A nanobody interface with a DUF982 domain-containing protein

The starting design is a 121-residue nanobody that meets its target, a DUF982 domain-containing protein from Hyphomicrobiales, mainly through its three variable loops, CDR1 to CDR3.

Target sequence: MDYLHFFSPVRISRGQGHPVEEVDNVAEAMVFLRKWPTGRRGPVYQCALNCCAAALSGQMSAEEARKAFTGFARITRLLDDDMALPVAGENRADIYALRR

Starting design: QVQLVESGGGLVQAGGSLRLSCAASGFTGTLQGIYWYRQAPGKEREWVAAIEIVIDSTRYADSVKGRFTISRDNAKNTVYLQMNSLKPEDTAVYYCNVVLLSSDAYFYAYWGQGTQVTVSA

In silico complex, binder last:
């Protein structure tokens, strides 16, 4: 049901022909993650799933889970397979270089 | 600056043990997970072990389960990989890897330079 609402929704774009989805709470974020393709479940996916699960069990705030889900949504537009490592330091764009 | 420094690699006979360390410093985000990977010559880097910080659980690749143990010392920001019953197929460069989540919702990963483990028959 309505678990742990976010201060503001996370907006998800799946590309052309799909309306923007708004994820308003931890339960909706968990549903989104559980539908994510199994072949694309890398470390960032797992981190986001872990944060949402922790929030549902009362071990983490909804806003901390929102942060992790936002991070997952951001990076997955850049990755086609298991997660390569995001870039170290100040250059966040190097996430692509770690896919191999 | 974030730094990861692996140590503890070396040459060991099959059946022997080594303990790898990964000393970490300079983190500016929330630690999400700590991982060991390895890469043998001519092969792709493969995952070995994990600490999933958020849910306080450990995971291992099937090839090392029961022989390797990942642990951490929170006071020293150090991660260990205890490797027992070593086999020649464990020969590889071992890499420490951490995943962080920043306050503005960016995931970062950092890697050490690796430490060589060689297991002789």
């Amino acid at each position: 049901m309505d678990y742990l609402h976010f201060f503001s929704p996370v907006r998800i774009s799946r590309g052309q022909g799909h309306p923007v989805e708004e994820v308003d709470n931890v339960a909706e974020a968990m549903v989104f993650l559980r539908k994510w393709p199994t072949g694309r479940r890398g470390p960032v996916y797992q981190c986001a799933l872990n944060c949402c699960a922790a929030a549902l069990s009362g071990q983490m705030s909804a806003e901390e889970a929102r942060k992790a889900f936002t991070g997952f949504a951001r990076i997955t537009r850049l990755l086609d397979d298991d997660m390569a490592l995001p870039v170290a330091g100040e250059n966040r764009a190097d996430i692509y270089a770690l896919r191999r | 600056q974030v730094q990861l420094v692996e140590s503890g690699g070396g040459l060991v006979q099959a059946g022997g043990s080594l303990r790898l360390s990964c000393a970490a410093s300079g983190f500016t985000g929330t630690l999400q997970g700590i991982y060991w990977y390895r890469q043998a010559p001519g092969k792709e880097r493969e995952w070995v072990a994990a600490i999933e910080i958020v849910i306080d659980s450990t995971r291992y690749a099937d090839s090392v389960k029961g022989r390797f143990t990942i642990s951490r010392d929170n006071a020293k920001n150090t991660v260990y990989l205890q490797m027992n019953s070593l086999k020649p197929e464990d020969t590889a460069v071992y890499y420490c890897n951490v995943v962080l989540l920043s306050s503005d919702a960016y995931f970062y990963a950092y890697w050490g330079q690796g430490t060589q483990v060689t297991v002789s028959a």

Residues are numbered sequentially along each chain, not by an antibody scheme. All structures here are models, and every effect on binding is predicted from them rather than measured.

The binder's Gln32 (CDR1) and Val99 (CDR3) rest on target Cys47, while Val54 and Ile55 (CDR2) meet Asn50 on the same helix. CDR3 also covers a second helical stretch, from target Lys67 to Arg74, and its Phe107 touches both. Binder Tyr110 and Trp111 reach the target's C-terminal region. Each variant changes the binder and is compared with the best design so far.

(1) The first variant changes serine 103 to leucine in CDR3, where the serine only grazes target Lys67. This is expected to reduce affinity, and the starting design is retained. Leucine makes no closer contact, so it probably adds hydrophobic surface without burying it.

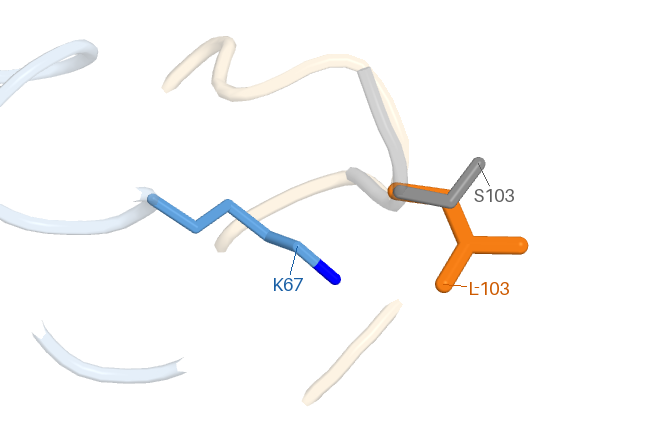
Serine 103 to leucine beside target Lys67, with the old side chain gray, the new one orange and target residues blue. Each close-up shows one of several predicted models, with close polar atoms joined by dashes; the text counts only contacts that most of the models share.

(2) Next door, aspartate 104, whose contact with target Arg74 is marginal, is changed to glutamine. Predicted affinity is essentially unchanged, and the change is not adopted. Glutamine brushes Arg74 just as lightly, suggesting that the negative charge contributes little despite the nearby arginine.

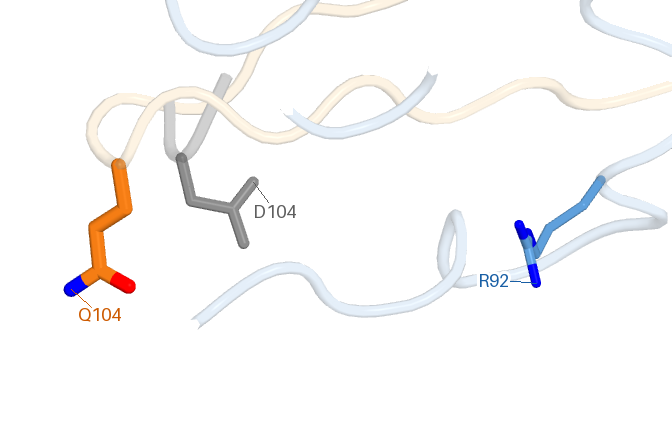
Aspartate 104 to glutamine, shown with target Arg92.

(3) Changing alanine 109 to leucine enlarges a CDR3 residue with no steady target contact. The change is expected to enhance affinity, and this variant becomes the best design so far. The pose shifts and Leu109 packs against target Val44. Its longer side chain plausibly reaches a nonpolar patch that alanine's methyl group cannot.

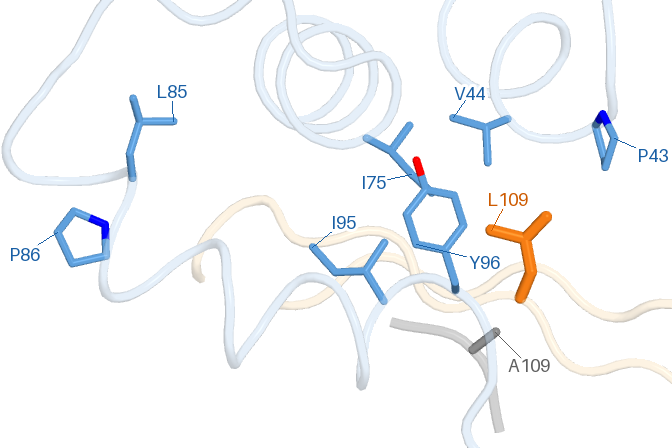
Alanine 109 to leucine among target residues including Pro43, Val44 and Ile75.

(4) The same position, now resting on target Val44, is changed from leucine 109 to lysine. A large reduction in affinity is expected, so leucine stays. No reliable binding pose emerges. A charged amine is costly to bury against nonpolar side chains, which would account for leucine suiting this site so much better.

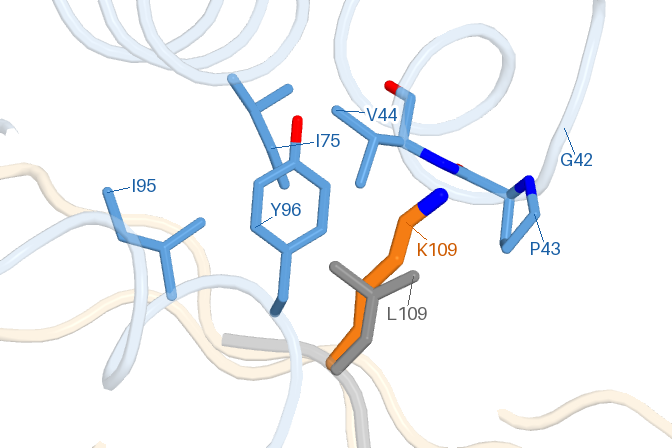
Leucine 109 to lysine, laid onto the earlier design's pose, near target Pro43, Val44 and Ile75.

(5) This variant combines valine 54 to leucine with tyrosine 110 to tryptophan. Val54 packs against target Asn50 and Cys51, whereas Tyr110 by now has no steady partner. The pair is expected to reduce affinity and is set aside. In a shifted pose, neither new residue holds a contact, and binder Ile55 trades target Asn50 for Gln59. Binder Tyr35 also leaves Pro43, and Phe107 leaves Phe72. Leucine may fit the helix less well than compact valine, but the two changes cannot be separated.

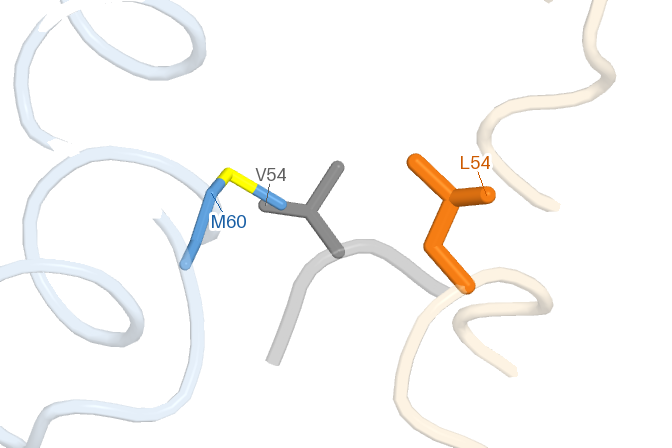
Valine 54 to leucine near target Met60, with the old binder laid onto the new pose.

(6) Tyrosine 35 to phenylalanine in CDR1 is paired with leucine 101 to histidine in CDR3. The tyrosine touches target Pro43 and Cys47, and the leucine touches Lys67 and Ala68. Together the changes are expected to reduce affinity sharply, and neither is kept. Both new residues preserve those contacts; Phe35 adds Gln46, and His101 hydrogen-bonds to the Lys67 backbone. Elsewhere, binder Glu52 and Arg59 bond to Gln46, but hydrogen bonds from Glu52 to target Asn50 and from the Asp104 backbone to Arg74 disappear. Those losses may outweigh the gains, though the contacts give no clear explanation.

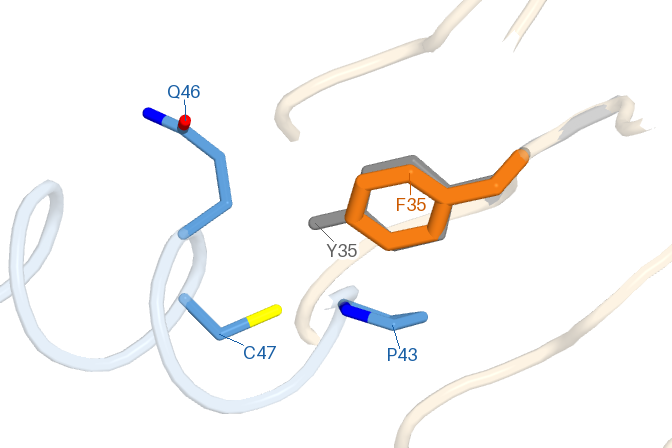
Tyrosine 35 to phenylalanine with target Pro43, Gln46 and Cys47, the old binder laid onto the new pose.

(7) Two CDR3 changes follow: leucine 101 to phenylalanine, against target Lys67 and Ala68, and tyrosine 106 to glutamate, against Arg74. Affinity is expected to fall steeply, and both are discarded. The variant has no dependable pose. Phenylalanine could crowd the helix, or glutamate, despite its complementary charge, could be a poor substitute for a ring lying against arginine.

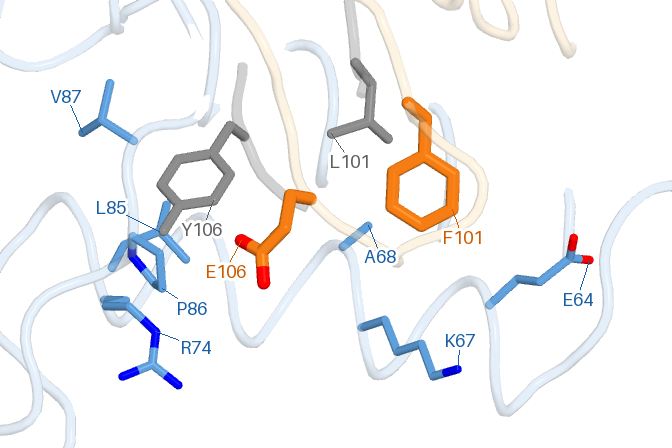
Leucine 101 to phenylalanine and tyrosine 106 to glutamate, with target residues including Lys67, Ala68 and Arg74.

(8) Changing tyrosine 106 to glycine alone removes the side chain that lies on target Arg74. This is expected to reduce affinity greatly, so tyrosine remains. Gly106 has no steady contact, and the pose moves, bringing binder Phe107 against target Ala48. The ring's packing probably matters in itself, although glycine may also loosen the loop.

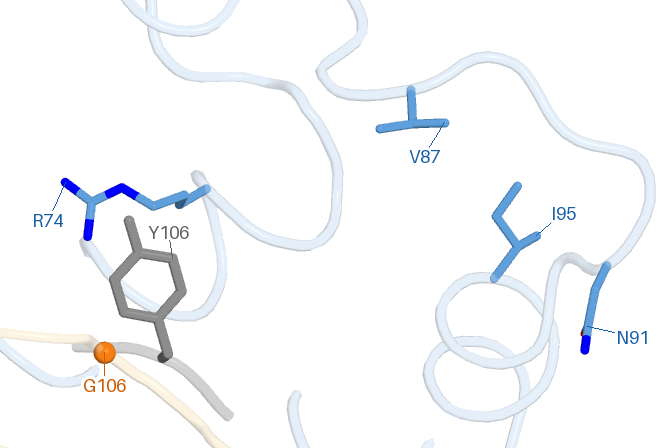
Tyrosine 106 to glycine near target Arg74, Val87, Asn91 and Ile95.

(9) Here alanine 105 to leucine accompanies phenylalanine 107 to arginine. Ala105 sits against target Lys67 and Thr70, its backbone hydrogen-bonded to Arg74, while Phe107 nestles among Val44, Cys47, Ala68, Gly71 and Phe72. A major reduction in affinity is expected, and the pair is dropped. The model cannot place this binder with confidence. Charge in a largely nonpolar pocket is a likely cause, but leucine may also be too bulky for alanine's place.

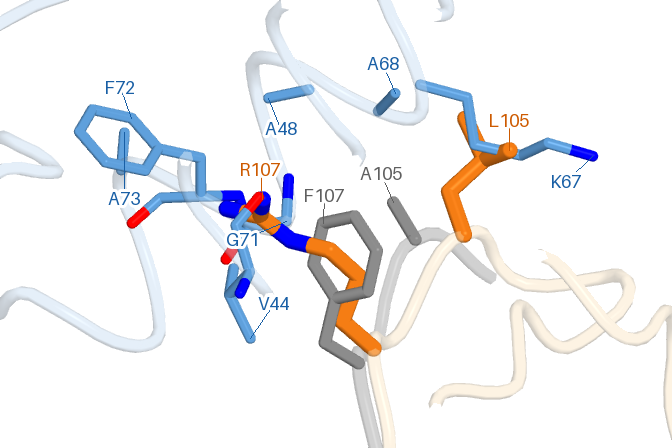
Alanine 105 to leucine and phenylalanine 107 to arginine, laid onto the earlier design's pose, near target Val44, Lys67, Ala68, Gly71 and Phe72.

(10) Glycine 33 to alanine in CDR1 is combined with aspartate 56 to asparagine in CDR2. Gly33 just reaches target Cys47, and Asp56 has no steady contact. The combination is expected to enhance affinity and joins Leu109 in the best design so far. Neither new residue gains a contact, but the pose shifts: binder Tyr35 and framework Trp47 now pack on target Leu98, and framework Tyr37 on Tyr96. The benefit seems indirect, perhaps from a stiffer CDR1 or the loss of a charge, and cannot be assigned to either change.

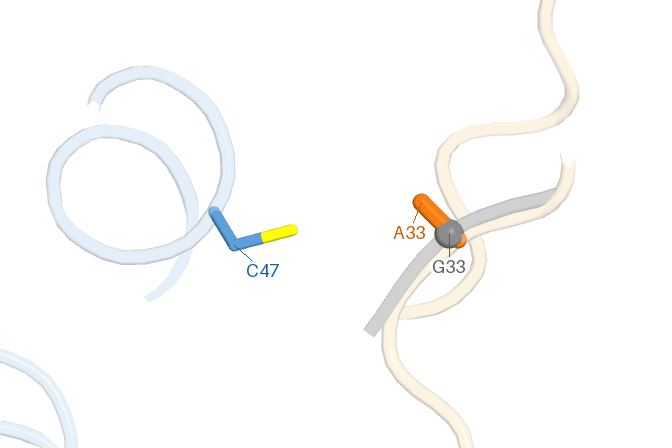
Glycine 33 to alanine beside target Cys47, with the old binder laid onto the new pose.

(11) Tyr35 of the binder now spans target Pro43 and Leu98, and this variant changes tyrosine 35 to threonine. That is expected to reduce affinity, so tyrosine is kept. Threonine holds neither contact. As the pose shifts, binder Tyr37 and Arg45 lose target Tyr96, and Trp47 loses Leu98. A large ring appears better suited to bridging the helix and the C-terminal loop.

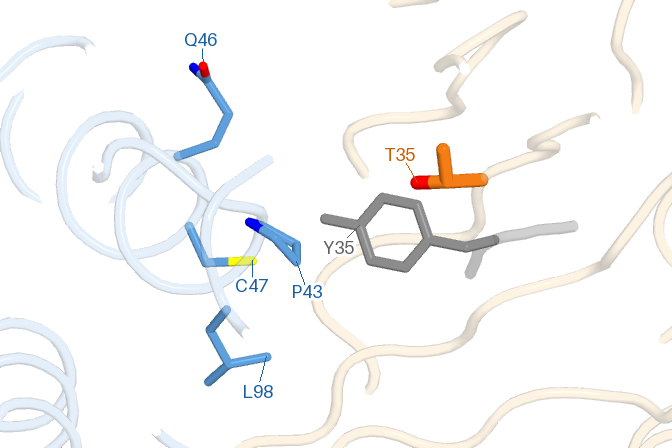
Tyrosine 35 to threonine with target Pro43, Gln46, Cys47 and Leu98.

(12) The next pair is leucine 101 to tyrosine and leucine 109 to glutamine. Leu101 lies on target Lys67 and Ala68, and Leu109 now on Pro43 and Ala93. The expected reduction in affinity is large, and both leucines stay. No trustworthy pose is found. A polar residue at 109 would fit the lysine result, but the ring at 101 could equally be responsible.

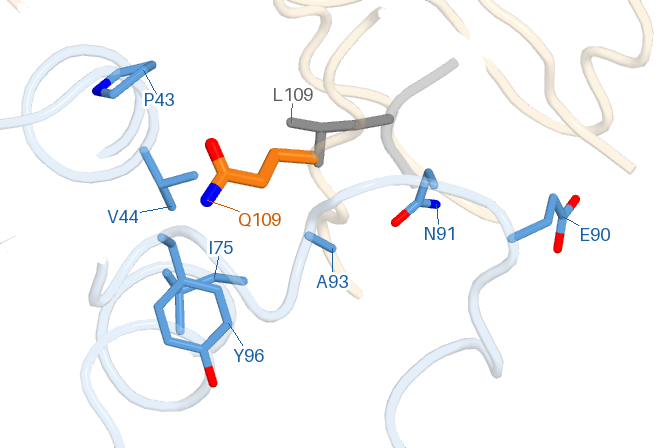
Leucine 109 to glutamine among target residues including Pro43, Val44 and Ala93.

(13) In CDR2, changing isoleucine 55 to valine trims one carbon from a residue touching target Asn50. The variant is expected to reduce affinity and is not adopted. Valine still meets Asn50, yet binder Tyr35 loses target Leu98, and Tyr37 and Arg45 lose Tyr96. Isoleucine may seat the binder more snugly, although the local contacts do not explain the difference.

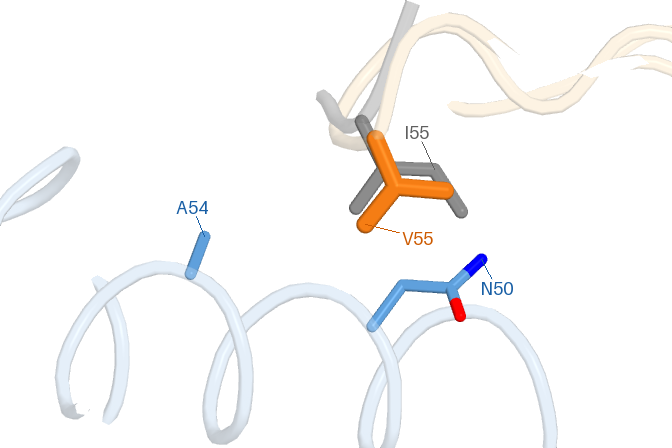
Isoleucine 55 to valine beside target Asn50 and Ala54.

(14) Glutamate 52 to aspartate shortens a CDR2 side chain hydrogen-bonded to target Asn50, while alanine 105 to isoleucine enlarges the residue against Lys67 and Thr70. Jointly they are expected to reduce affinity severely, and neither is carried forward. The binding pose becomes uncertain. Aspartate may fall short of Asn50, or isoleucine may push CDR3 off the helix and disrupt its backbone bond to Arg74.

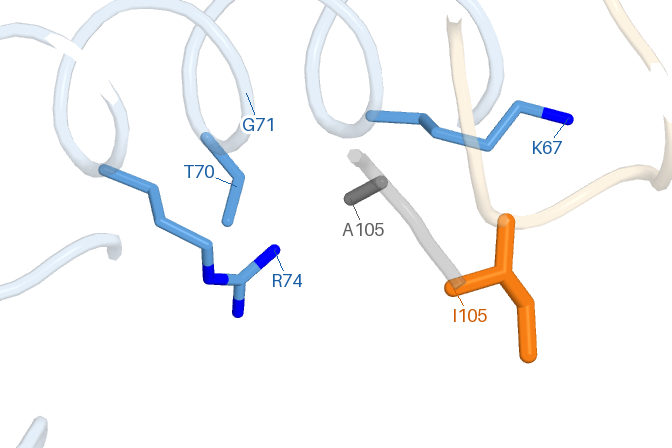
Alanine 105 to isoleucine, laid onto the earlier design's pose, with target Lys67, Thr70, Gly71 and Arg74.

(15) Changing valine 54 to threonine swaps a methyl for a hydroxyl against target Asn50 and Cys51. Reduced affinity is expected, and valine is retained. Threonine touches only Cys51. Binder Tyr106 gains a hydrogen bond to the backbone of target Ala84, but Tyr37 loses Tyr96 and Trp47 loses Arg99. Because the two side chains are similar in shape, valine's nonpolar character probably matters here.

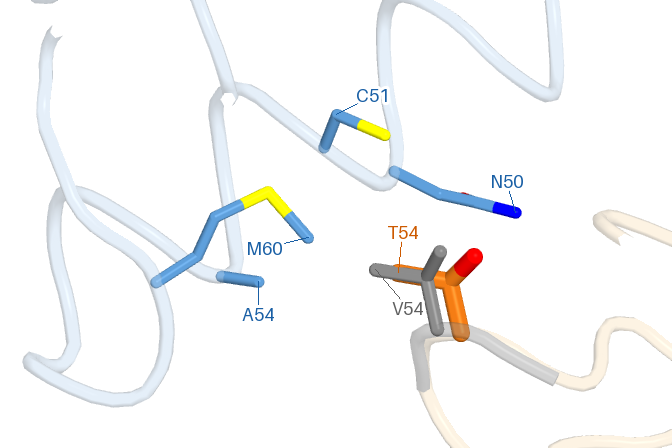
Valine 54 to threonine with target Asn50, Cys51, Ala54 and Met60.

(16) In CDR3, serine 102, which scarcely meets target Lys67, is changed to threonine. Affinity is expected to stay about level, and the best design so far stands. Threonine remains equally peripheral, so its extra methyl group presumably finds nothing to pack against.

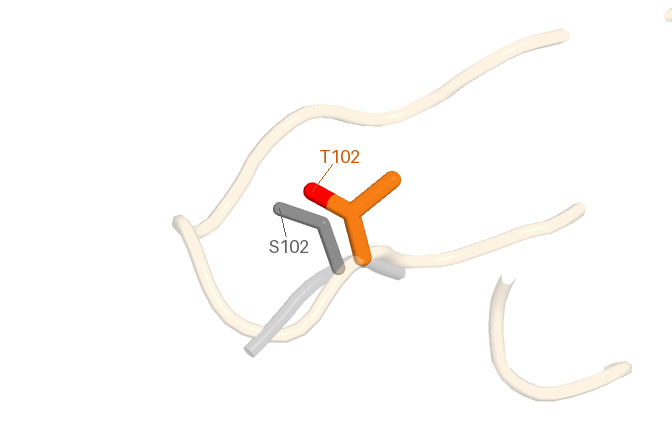
Serine 102 to threonine, with no target residue close enough to draw.

(17) This variant changes alanine 33 to tryptophan and glutamate 52 to asparagine. The alanine lightly touches target Cys47, and the glutamate hydrogen-bonds to Asn50. The pair is expected to reduce affinity substantially and is left behind. In a shifted pose, Trp33 covers Cys47, Asn50 and Cys51, while Asn52 merely grazes Met60. Binder Gln32 loses Cys47, and Tyr35 leaves Pro43 and Leu98 to pack on Gln46 and hydrogen-bond to Asn50 and the Cys47 backbone. Tryptophan's bulk, the missing glutamate bond or both may have displaced a better arrangement.

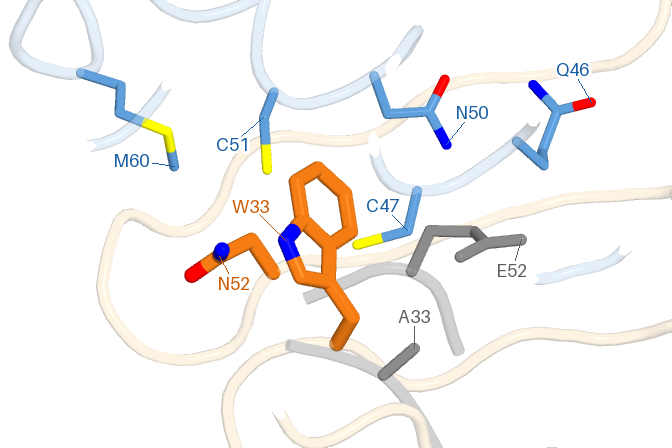
Alanine 33 to tryptophan and glutamate 52 to asparagine, with target Gln46, Cys47, Asn50, Cys51 and Met60.

(18) Changing valine 99 to isoleucine adds a carbon to a CDR3 residue resting on target Cys47. No appreciable change in affinity is expected, and valine stays. Isoleucine also reaches Pro43, but the pose shifts, parting binder Tyr35 from target Leu98, and Tyr37 and Arg45 from Tyr96. Gains and losses may cancel. Variant 13 loses these same contacts, so their loss alone does not decide the outcome.

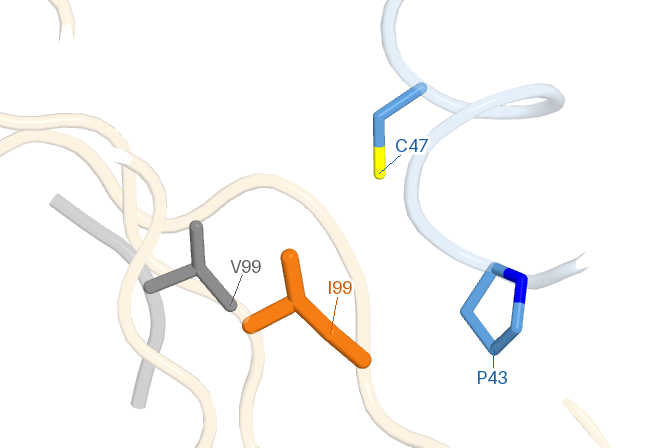
Valine 99 to isoleucine beside target Pro43 and Cys47.

The best design overall is variant 10, which carries glycine 33 to alanine, aspartate 56 to asparagine and alanine 109 to leucine. Its interface is confidently modelled, and it is expected to have greatly enhanced affinity over the starting design.

Final design: QVQLVESGGGLVQAGGSLRLSCAASGFTGTLQAIYWYRQAPGKEREWVAAIEIVINSTRYADSVKGRFTISRDNAKNTVYLQMNSLKPEDTAVYYCNVVLLSSDAYFYLYWGQGTQVTVSA

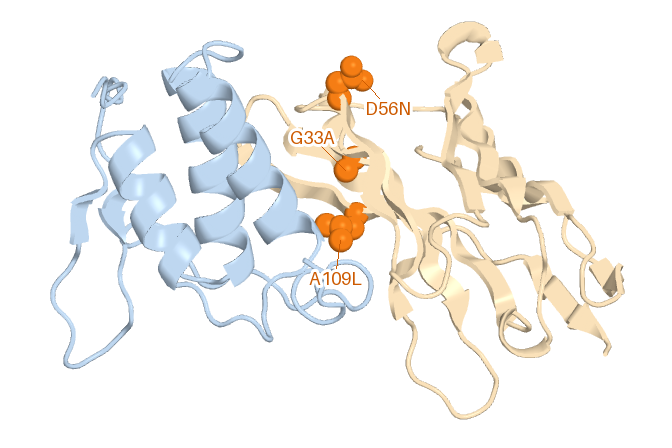
The final complex, with the target pale blue, the binder pale orange and side chains that differ from the start as orange spheres.

The predictions favor a binder that packs closely against both helical stretches and also reaches the target's C-terminal loop. The clearest preferences, from single changes, are for nonpolar leucine at binder position 109, near target Pro43, Val44 and Ala93; tyrosine at 106 against Arg74; tyrosine at 35 between Pro43 and Leu98; and nonpolar valine at 54 and isoleucine at 55 beside Asn50. Charge at 109, small residues at 35 or 106, a hydroxyl at 54 and a shorter chain at 55 are disfavored.

Paired changes suggest, less firmly, keeping Phe107 in its nonpolar pocket, a small residue at 105, leucine at 101 and glutamate at 52 for its bond to target Asn50. Ala33 and Asn56 are favored as a pair, with which the binder's framework aromatics settle against target Tyr96 and Leu98. Positions 99, 102 and 104 tolerate modest changes, whereas hydrophobic bulk at 103, where it finds little to cover, is best avoided.